Scientist: The target is a PrtN family pyocin activator protein from Psychrobacter, with this sequence: MTDTNTESILIERYQYNPLIPLKLVADDYLPEIKWETLKERARKQDLPFPVVIGGSKNRSTYHVNVKSLARWIDKVSADADKDHLSMQA

The starting design is a 91-residue minibinder: QRAASASEITARTEETLERIMANIEAASKRIQELLIRLRNDPDGDDDDDELEAELELALFQFRSLIEYAIDLQAEVEEADSSSSASASAHS

Structure prediction before any mutation:
């Protein structure tokens, strides 16, 4: 477990695609947020991780780099660990 | 660093690299298919804009796979060098 990092877990989870469709990320990690709101936030870069925006003017695509997603998960986990240790004191 | 731990990291990284390489091959075939469709379509068609957007995304995904593979290969080479450096001293 200590030799396995978040990035390694995520790359396996997302079938070895380092560029993950935002919809898949959202279904796994942000299920409470409606897709239209996620797209709006992605266009503003207002999500906790950068979103790669591509596609045509008529049909945008949204992807998340696996490294960026891993950094966000690690940050959230570190913040929770800090809160937990605070409550144990 | 434990030798078994370094060996396990290298093996896992090589397995991941093999899977990334398979995805690179698939992405290459996707790009080739899109290029063929662009050549076979009439010039200036509206469908060309959609195909060009799909090609742009496919190229970006392909580059992401290549960059990830390069990073993994560097990890493998660094692990091998570390083991070799441990085993032999150069004067």
């Amino acid at each position: 477990m200590t030799d396995t990092n978040t990035e390694s877990i995520l790359i396996e989870r997302y079938q070895y695609n380092p560029l993950i469709p935002l919809k898949l990320v959202a279904d796994d990690y942000l299920p409470e947020i409606k897709w239209e709101t996620l797209k709006e936030r992605a266009r503003k870069q207002d999500l906790p991780f950068p979103v790669v925006i591509g596609g045509s003017k008529n049909r945008s695509t949204y992807h998340v780099n696996v490294k960026s997603l891993a950094r966000w998960i690690d940050k959230v986990s570190a913040d929770a660990d800090k809160d937990h240790l605070s409550m144990q004191a | 660093q434990r030798a078994a731990s370094a060996s396990e990291i290298t093996a896992r990284t090589e397995e991941t690299l093999e899977r990334i390489m398979a995805n690179i091959e698939a992405a290459s075939k996707r790009i080739q298919e899109l290029l063929i469709r662009l050549r076979n379509d009439p010039d200036g068609d509206d469908d060309d804009d959609e195909l060009e957007a799909e090609l742009e995304l496919a190229l970006f995904q392909f580059r992401s796979l290549i960059e990830y593979a390069i990073d993994l290969q560097a990890e493998v080479e660094e692990a091998d060098s570390s083991s070799s450096a441990s085993a032999s001293a150069h004067s």

Where does it sit?

Colleague: Its two helices cover a largely nonpolar patch formed by the target's Ile11, Tyr16, Pro18, Leu19 and Val52, and helix 2 reaches toward the target loop from Gly55 to Arg59. Every structure and every effect on binding here is a computer prediction, not a measurement.

Scientist: What does the first trial, Ile20Val + Arg63Lys, do?

Colleague: It is predicted to weaken binding greatly. In the starting design, Ile20 on helix 1 rests against the target's Ile11 and Tyr16, while Arg63 on helix 2 has no lasting contact. The variant cannot be placed reliably, and this trial cannot separate the two changes.

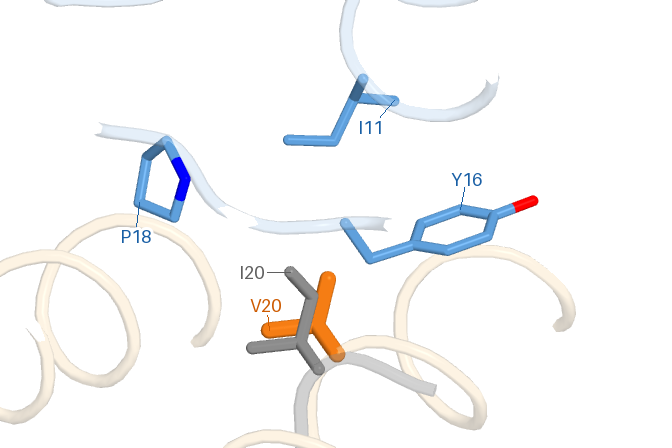
Ile20Val beside target Ile11, Tyr16 and Pro18, with the old side chain gray, the new one orange and target residues blue. Dashes in these pictures mark polar contacts in a single prediction; the description keeps to bonds found in a majority of the models.

Scientist: And Ile20Val alone?

Colleague: That is predicted to bind worse than the starting design, again without a dependable pose. Valine keeps the branched shape but is one carbon smaller, so it probably fills the space by target Ile11 and Tyr16 less well.

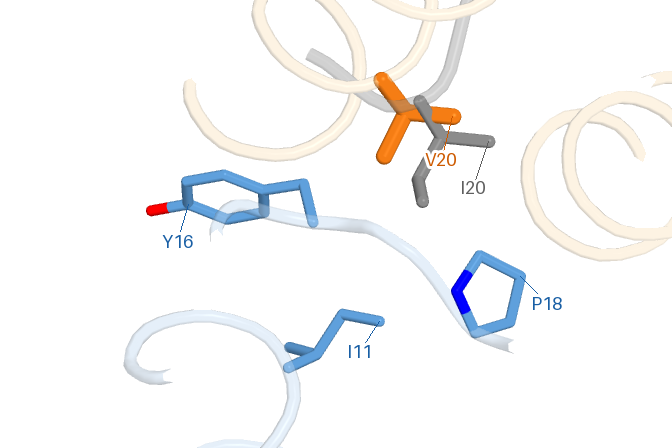
Ile20Val with target Ile11, Tyr16 and Pro18.

Scientist: What about Arg19Gly + Glu50Arg + Phe60Leu + Ser84Ala?

Colleague: The set is predicted to be very damaging. Beforehand, binder Arg19 lies against target Tyr16, Glu50 grazes target Ser56, Phe60 covers target Leu19 and Val52, and Ser84 has no stable partner. Glycine removes a side chain and tends to loosen helices, which may contribute, but the new contacts are uncertain.

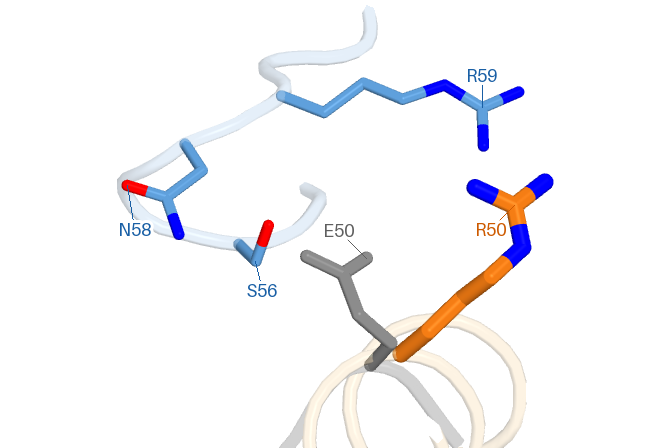
Glu50Arg laid onto the earlier pose, near target Ser56, Asn58 and Arg59.

Scientist: How does Glu50Arg fare by itself?

Colleague: It is predicted to bind more weakly. The glutamate on helix 2 only brushes target Ser56, and no clear pose emerges with arginine. Reversing the charge near target Arg59 may be unfavorable in this setting.

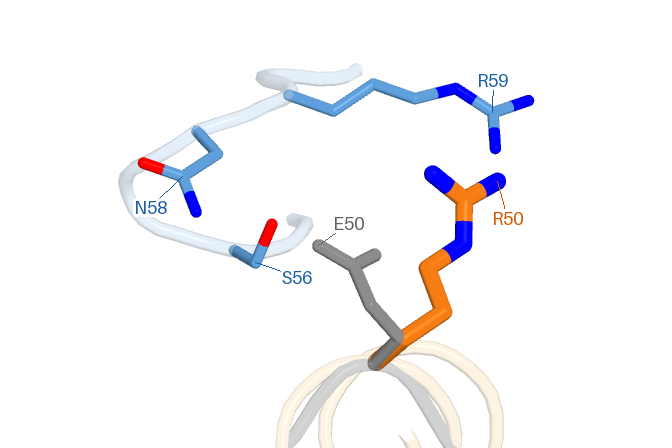
Glu50Arg overlaid on the earlier pose, with target Ser56, Asn58 and Arg59.

Scientist: What happens with Thr16Ser + Leu57Met?

Colleague: Binding is predicted to be much weaker. Thr16 on helix 1 normally touches target Tyr16, and Leu57 on helix 2 meets target His63. Serine drops a methyl group and methionine is more flexible than leucine, so either might loosen the fit, though there is no trustworthy pose to inspect.

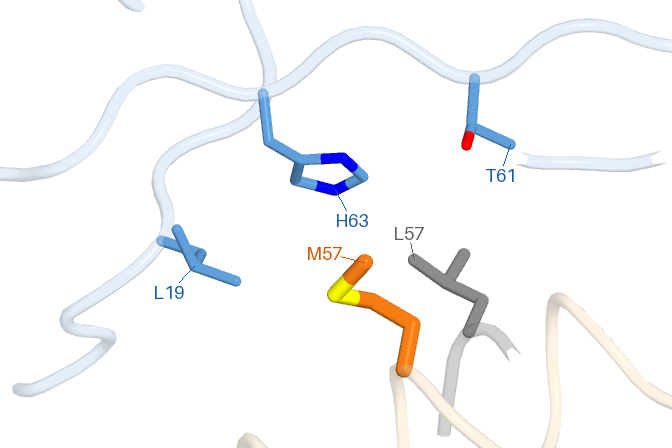
Leu57Met near target Leu19, Thr61 and His63.

Scientist: And Ala53Lys + Ser64Asp?

Colleague: This pair is predicted to be damaging, and its placement is uncertain. On helix 2, Ala53 sits against target Gly55, and Ser64 skims target Pro18 and Leu19. Lysine may crowd the loop, or aspartate may be costly to strip of water beside nonpolar residues.

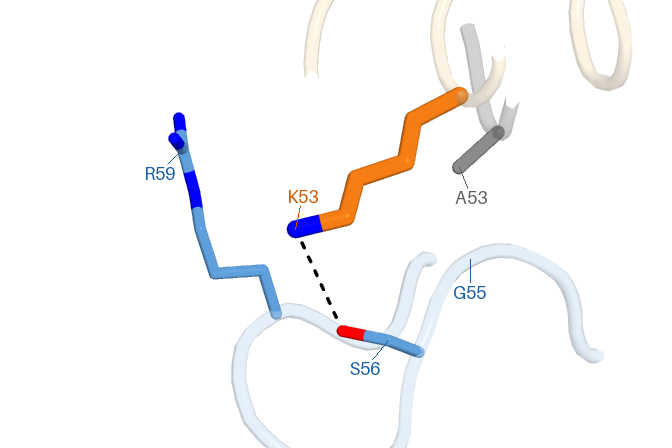
Ala53Lys beside target Gly55, Ser56 and Arg59.

Scientist: What of Glu50Tyr + Leu65Phe?

Colleague: It is predicted to bind far worse. Binder Glu50 has only its faint contact with target Ser56, whereas Leu65 nestles against target Pro18. A rigid ring may not fit where leucine does, but without a settled pose, either change could be responsible.

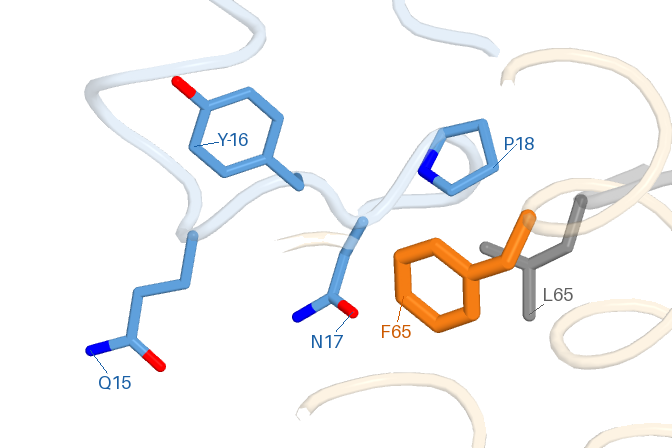
Leu65Phe with target Gln15, Tyr16, Asn17 and Pro18.

Scientist: How about Leu57Tyr + Asp71Gln?

Colleague: That is predicted to weaken binding, so the starting design remains the current lead. Tyrosine adds bulk where binder Leu57 meets target His63, and neutral glutamine cannot reproduce Asp71's salt bridge to target Lys67. Both are plausible costs, although the variant's pose is unresolved.

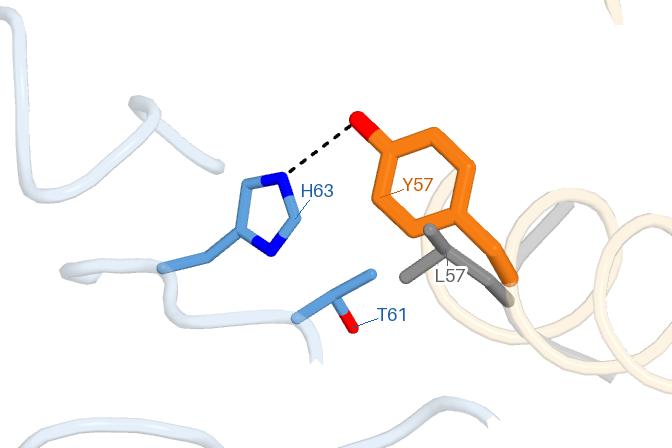
Leu57Tyr near target Thr61 and His63.

Scientist: What does Gln1Ser + Ser82Ala do?

Colleague: It is predicted to strengthen binding and becomes the current lead. Neither position, at the binder's N terminus and late in helix 2, holds a target contact before or after. Elsewhere, binder Arg12 gains a salt bridge to target Glu12, and binder Tyr68 gains contact with target Val66. Alanine may steady the helix, but direct contacts at the changed positions don't explain the result.

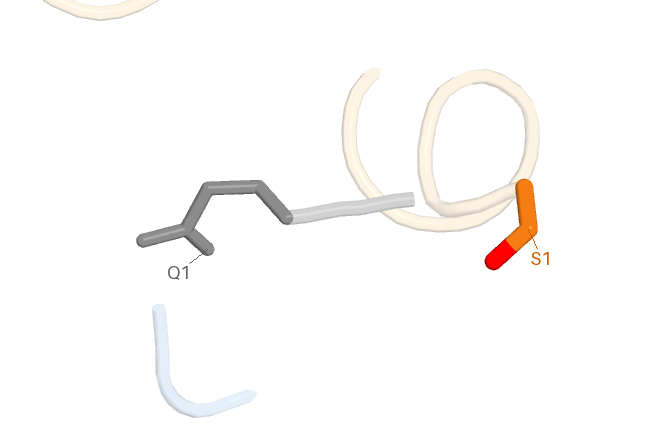
Gln1Ser with the old binder laid onto the new pose and no target residue close enough to draw.

Scientist: And Arg12Asn + Asn23His + Ala53Met + Leu57Lys on that background?

Colleague: Together they are predicted to be severely damaging. Binder position 12 trades its salt bridge to target Glu12 for a hydrogen bond to Ser8. Asn23's hydrogen bonds to the target backbone at Gln15 and Tyr16 give way to histidine leaning on Tyr16. Met53 only grazes target Arg59, where alanine lay against Gly55 and Ser56, and Lys57 loses target His63. The binder shifts, making some new contacts but separating its Thr16, Ile20 and Phe60 from target Tyr16, Ile11 and Val52, respectively.

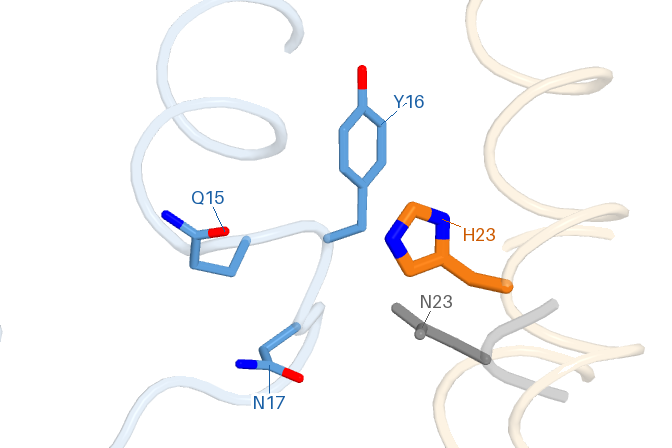
Asn23His beside target Gln15, Tyr16 and Asn17.

Scientist: What about Arg19His?

Colleague: It is predicted to bind more tightly and is carried forward. Both side chains lie against target Tyr16 from helix 1. A compact ring may suit that aromatic neighbor better than a long, flexible arginine, though the contact partner is the same.

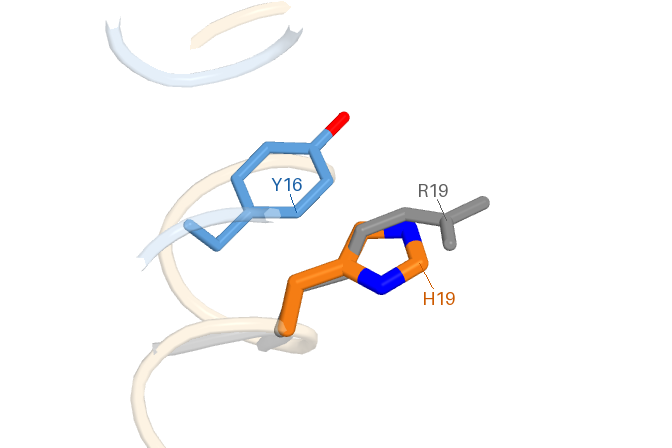
Arg19His next to target Tyr16.

Scientist: How does Ile20Trp + Asp49Asn fare?

Colleague: It is predicted to bind much more weakly than the current lead, with no reliable placement. Tryptophan may be too large for Ile20's spot against target Ile11 and Tyr16. However, binder Asp49, which lightly touches target Ser56, also loses its charge, so size may not be the whole story.

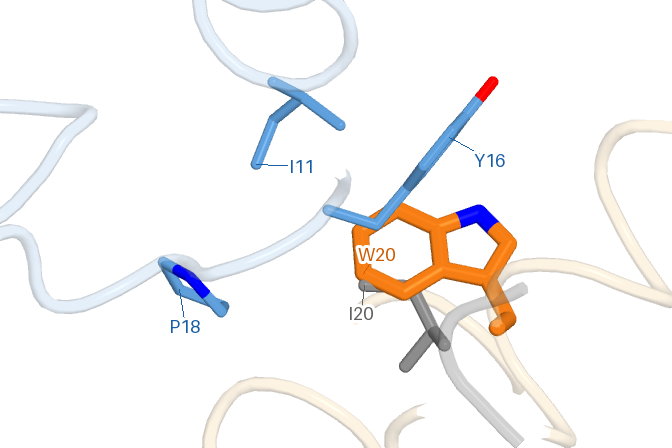
Ile20Trp with target Ile11, Tyr16 and Pro18.

Scientist: And Asp47Glu + Phe60Leu?

Colleague: The pair is predicted to be advantageous, and both changes join the current lead. On helix 2, position 47 has no persistent contact either way, while Leu60 keeps target Leu19 and gives up Val52. Losing a contact doesn't explain a gain, and neither change can take the credit alone.

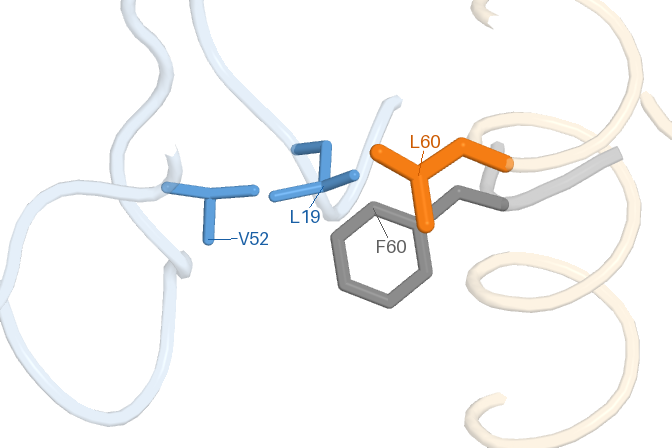
Phe60Leu near target Leu19 and Val52.

Scientist: What comes of Ile20Phe + Ala53His + Leu60Met + Ser64Met?

Colleague: It is predicted to bind worse. Phe20 retains target Ile11 and Tyr16, and His53 moves from target Gly55 and Ser56 to Gly54 and Gly55, hydrogen bonding to the latter's backbone. Met60 regains target Val52, and Met64 presses on target Pro18, Leu19 and Asn65, where serine hardly reached. Yet the binder shifts, and its Tyr68 and Asp71 both lose target Lys67. The added bulk may buy local contacts at the expense of overall fit.

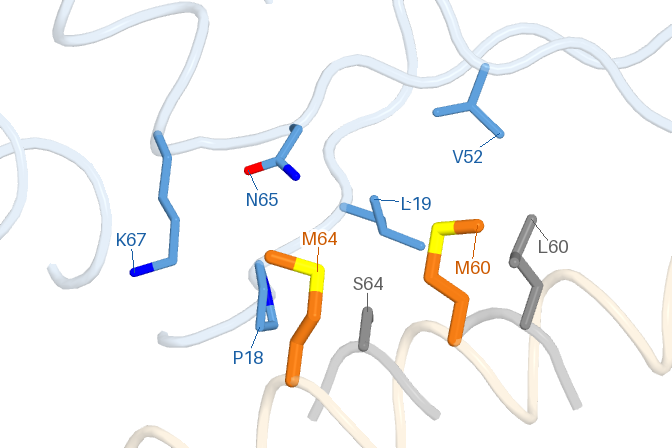
Ser64Met and Leu60Met with target Pro18, Leu19, Val52, Asn65 and Lys67.

Scientist: What about His19Ile + Leu65Ile + Tyr68Ile + Asp71Tyr?

Colleague: That is predicted to weaken binding sharply. In the current lead, Tyr68 hydrogen bonds to target Glu7 and touches Ile11, Pro18, Val66 and Lys67, and isoleucine has neither its hydroxyl nor its reach. The other changes alter the binder's partners for target Tyr16 and Pro18 and remove the charge that pairs with Lys67. No credible pose remains to help apportion the loss.

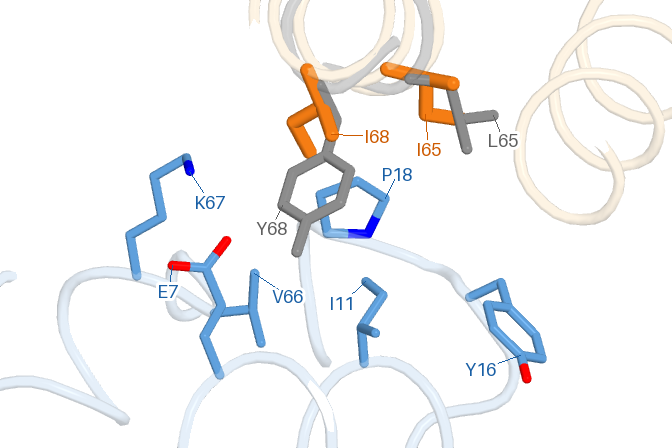
Tyr68Ile and Leu65Ile laid onto the earlier pose, with target Glu7, Ile11, Tyr16, Pro18, Val66 and Lys67.

Scientist: What does Glu50Arg do in the current lead?

Colleague: It is predicted to be highly damaging. Binder Glu50 now just brushes target Arg59, and the variant has no well-defined pose. Repulsion between the arginines is possible in these surroundings.

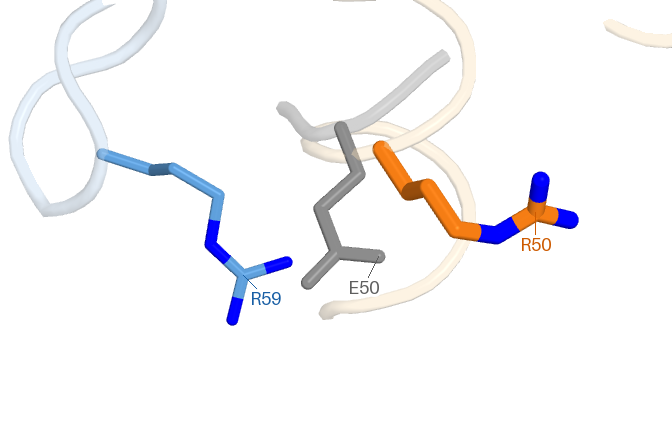
Glu50Arg superimposed on the earlier pose, beside target Arg59.

Scientist: And Thr13Lys + Thr16Ile + Glu50Arg + Glu56Asn?

Colleague: This set is predicted to bind better and becomes the current lead. Ile16 reaches target Ser8, Ile11 and Tyr16, where threonine met only Tyr16. Asn56 hydrogen bonds to the backbone of target Gly55, where glutamate had no steady partner, and position 13 still has none. Arg50 now lies against target Arg59. Binder Asp46 gains a salt bridge and a backbone hydrogen bond to that same arginine, and binder Asp49 a backbone hydrogen bond to target Ser56. Meanwhile, Ala53 loses target Ser56, and Asp71 its salt bridge to target Lys67.

Since Glu50Arg alone is predicted to be damaging, its companions apparently accommodate or outweigh it, perhaps because the nearby aspartates now offset the positive charges.

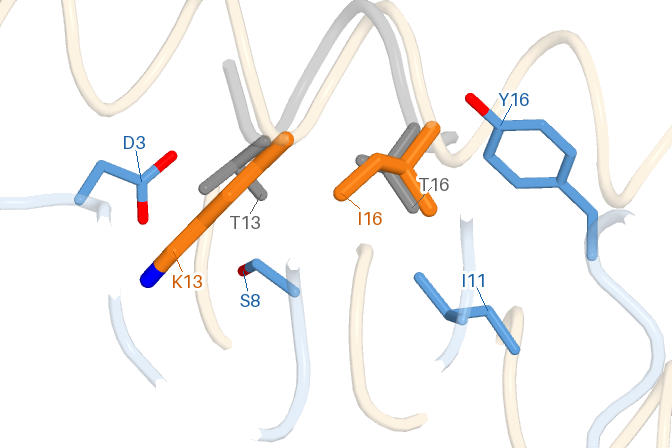
Thr16Ile and Thr13Lys near target Asp3, Ser8, Ile11 and Tyr16.

Scientist: How about Gln32Asp?

Colleague: It is predicted to be tolerated, with binding essentially unchanged, and is not kept. Neither residue at this helix 1 position engages the target consistently.

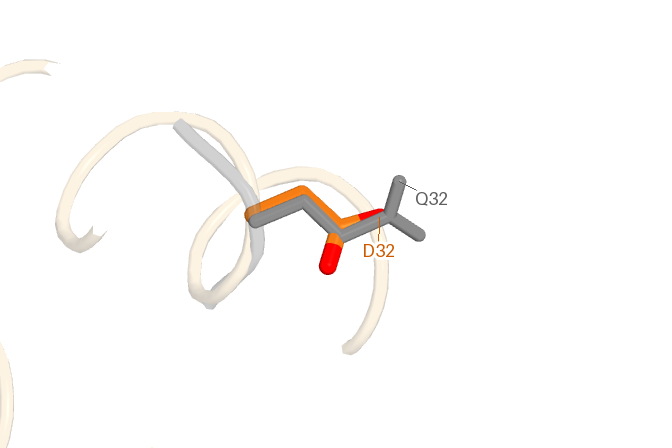
Gln32Asp, with no target residue near enough to draw.

Scientist: Which design is best overall?

Colleague: The one carrying Gln1Ser + Thr13Lys + Thr16Ile + Arg19His + Asp47Glu + Glu50Arg + Glu56Asn + Phe60Leu + Ser82Ala. It is predicted to bind far better than the starting design, with a confidently modelled interface. Its sequence is: SRAASASEITARKEEILEHIMANIEAASKRIQELLIRLRNDPDGDDEDDRLEAELNLALLQFRSLIEYAIDLQAEVEEADSASSASASAHS

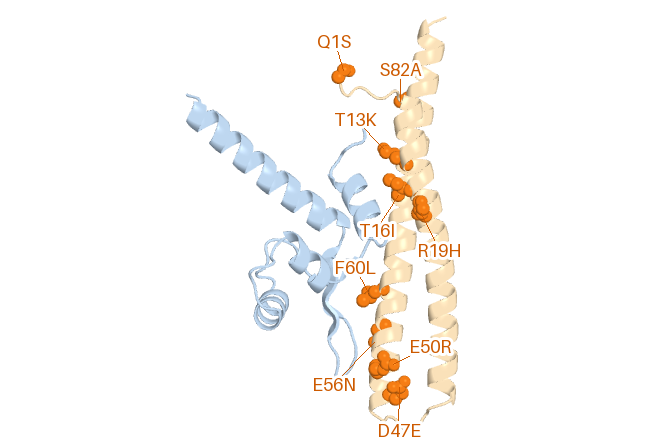
The whole final complex, with the target pale blue, the binder pale orange and side chains that differ from the start as orange spheres.

Scientist: So what does this target want from a binder?

Colleague: On helix 1, the predictions favor medium-sized nonpolar side chains, Ile16 and Ile20, against target Ile11 and Tyr16, with His19's ring alongside. Polar contacts flank them: Arg12 pairs with target Glu12, and Asn23's amide bonds to the target backbone. Single changes support the choices at 19 and 20, while the rest depend on contacts and combined trials.

On helix 2, they favor acidic Asp46 and Asp49 around target Arg59, with Asp49 also hydrogen bonding along that loop, and small Ala53 and polar Asn56 by target Gly55. Leu57 and Leu65 cover target His63 and Pro18, and Tyr68 supplies both a broad ring and a hydrogen bond to target Glu7. The best design manages without an aromatic residue at 60 or the Asp71 salt bridge.

The predictions disfavor shrinking Ile20 and introducing Arg50 on its own. They also go against combinations that enlarge positions 20 or 53, or replace Asn23, Leu57, Leu65 or Tyr68.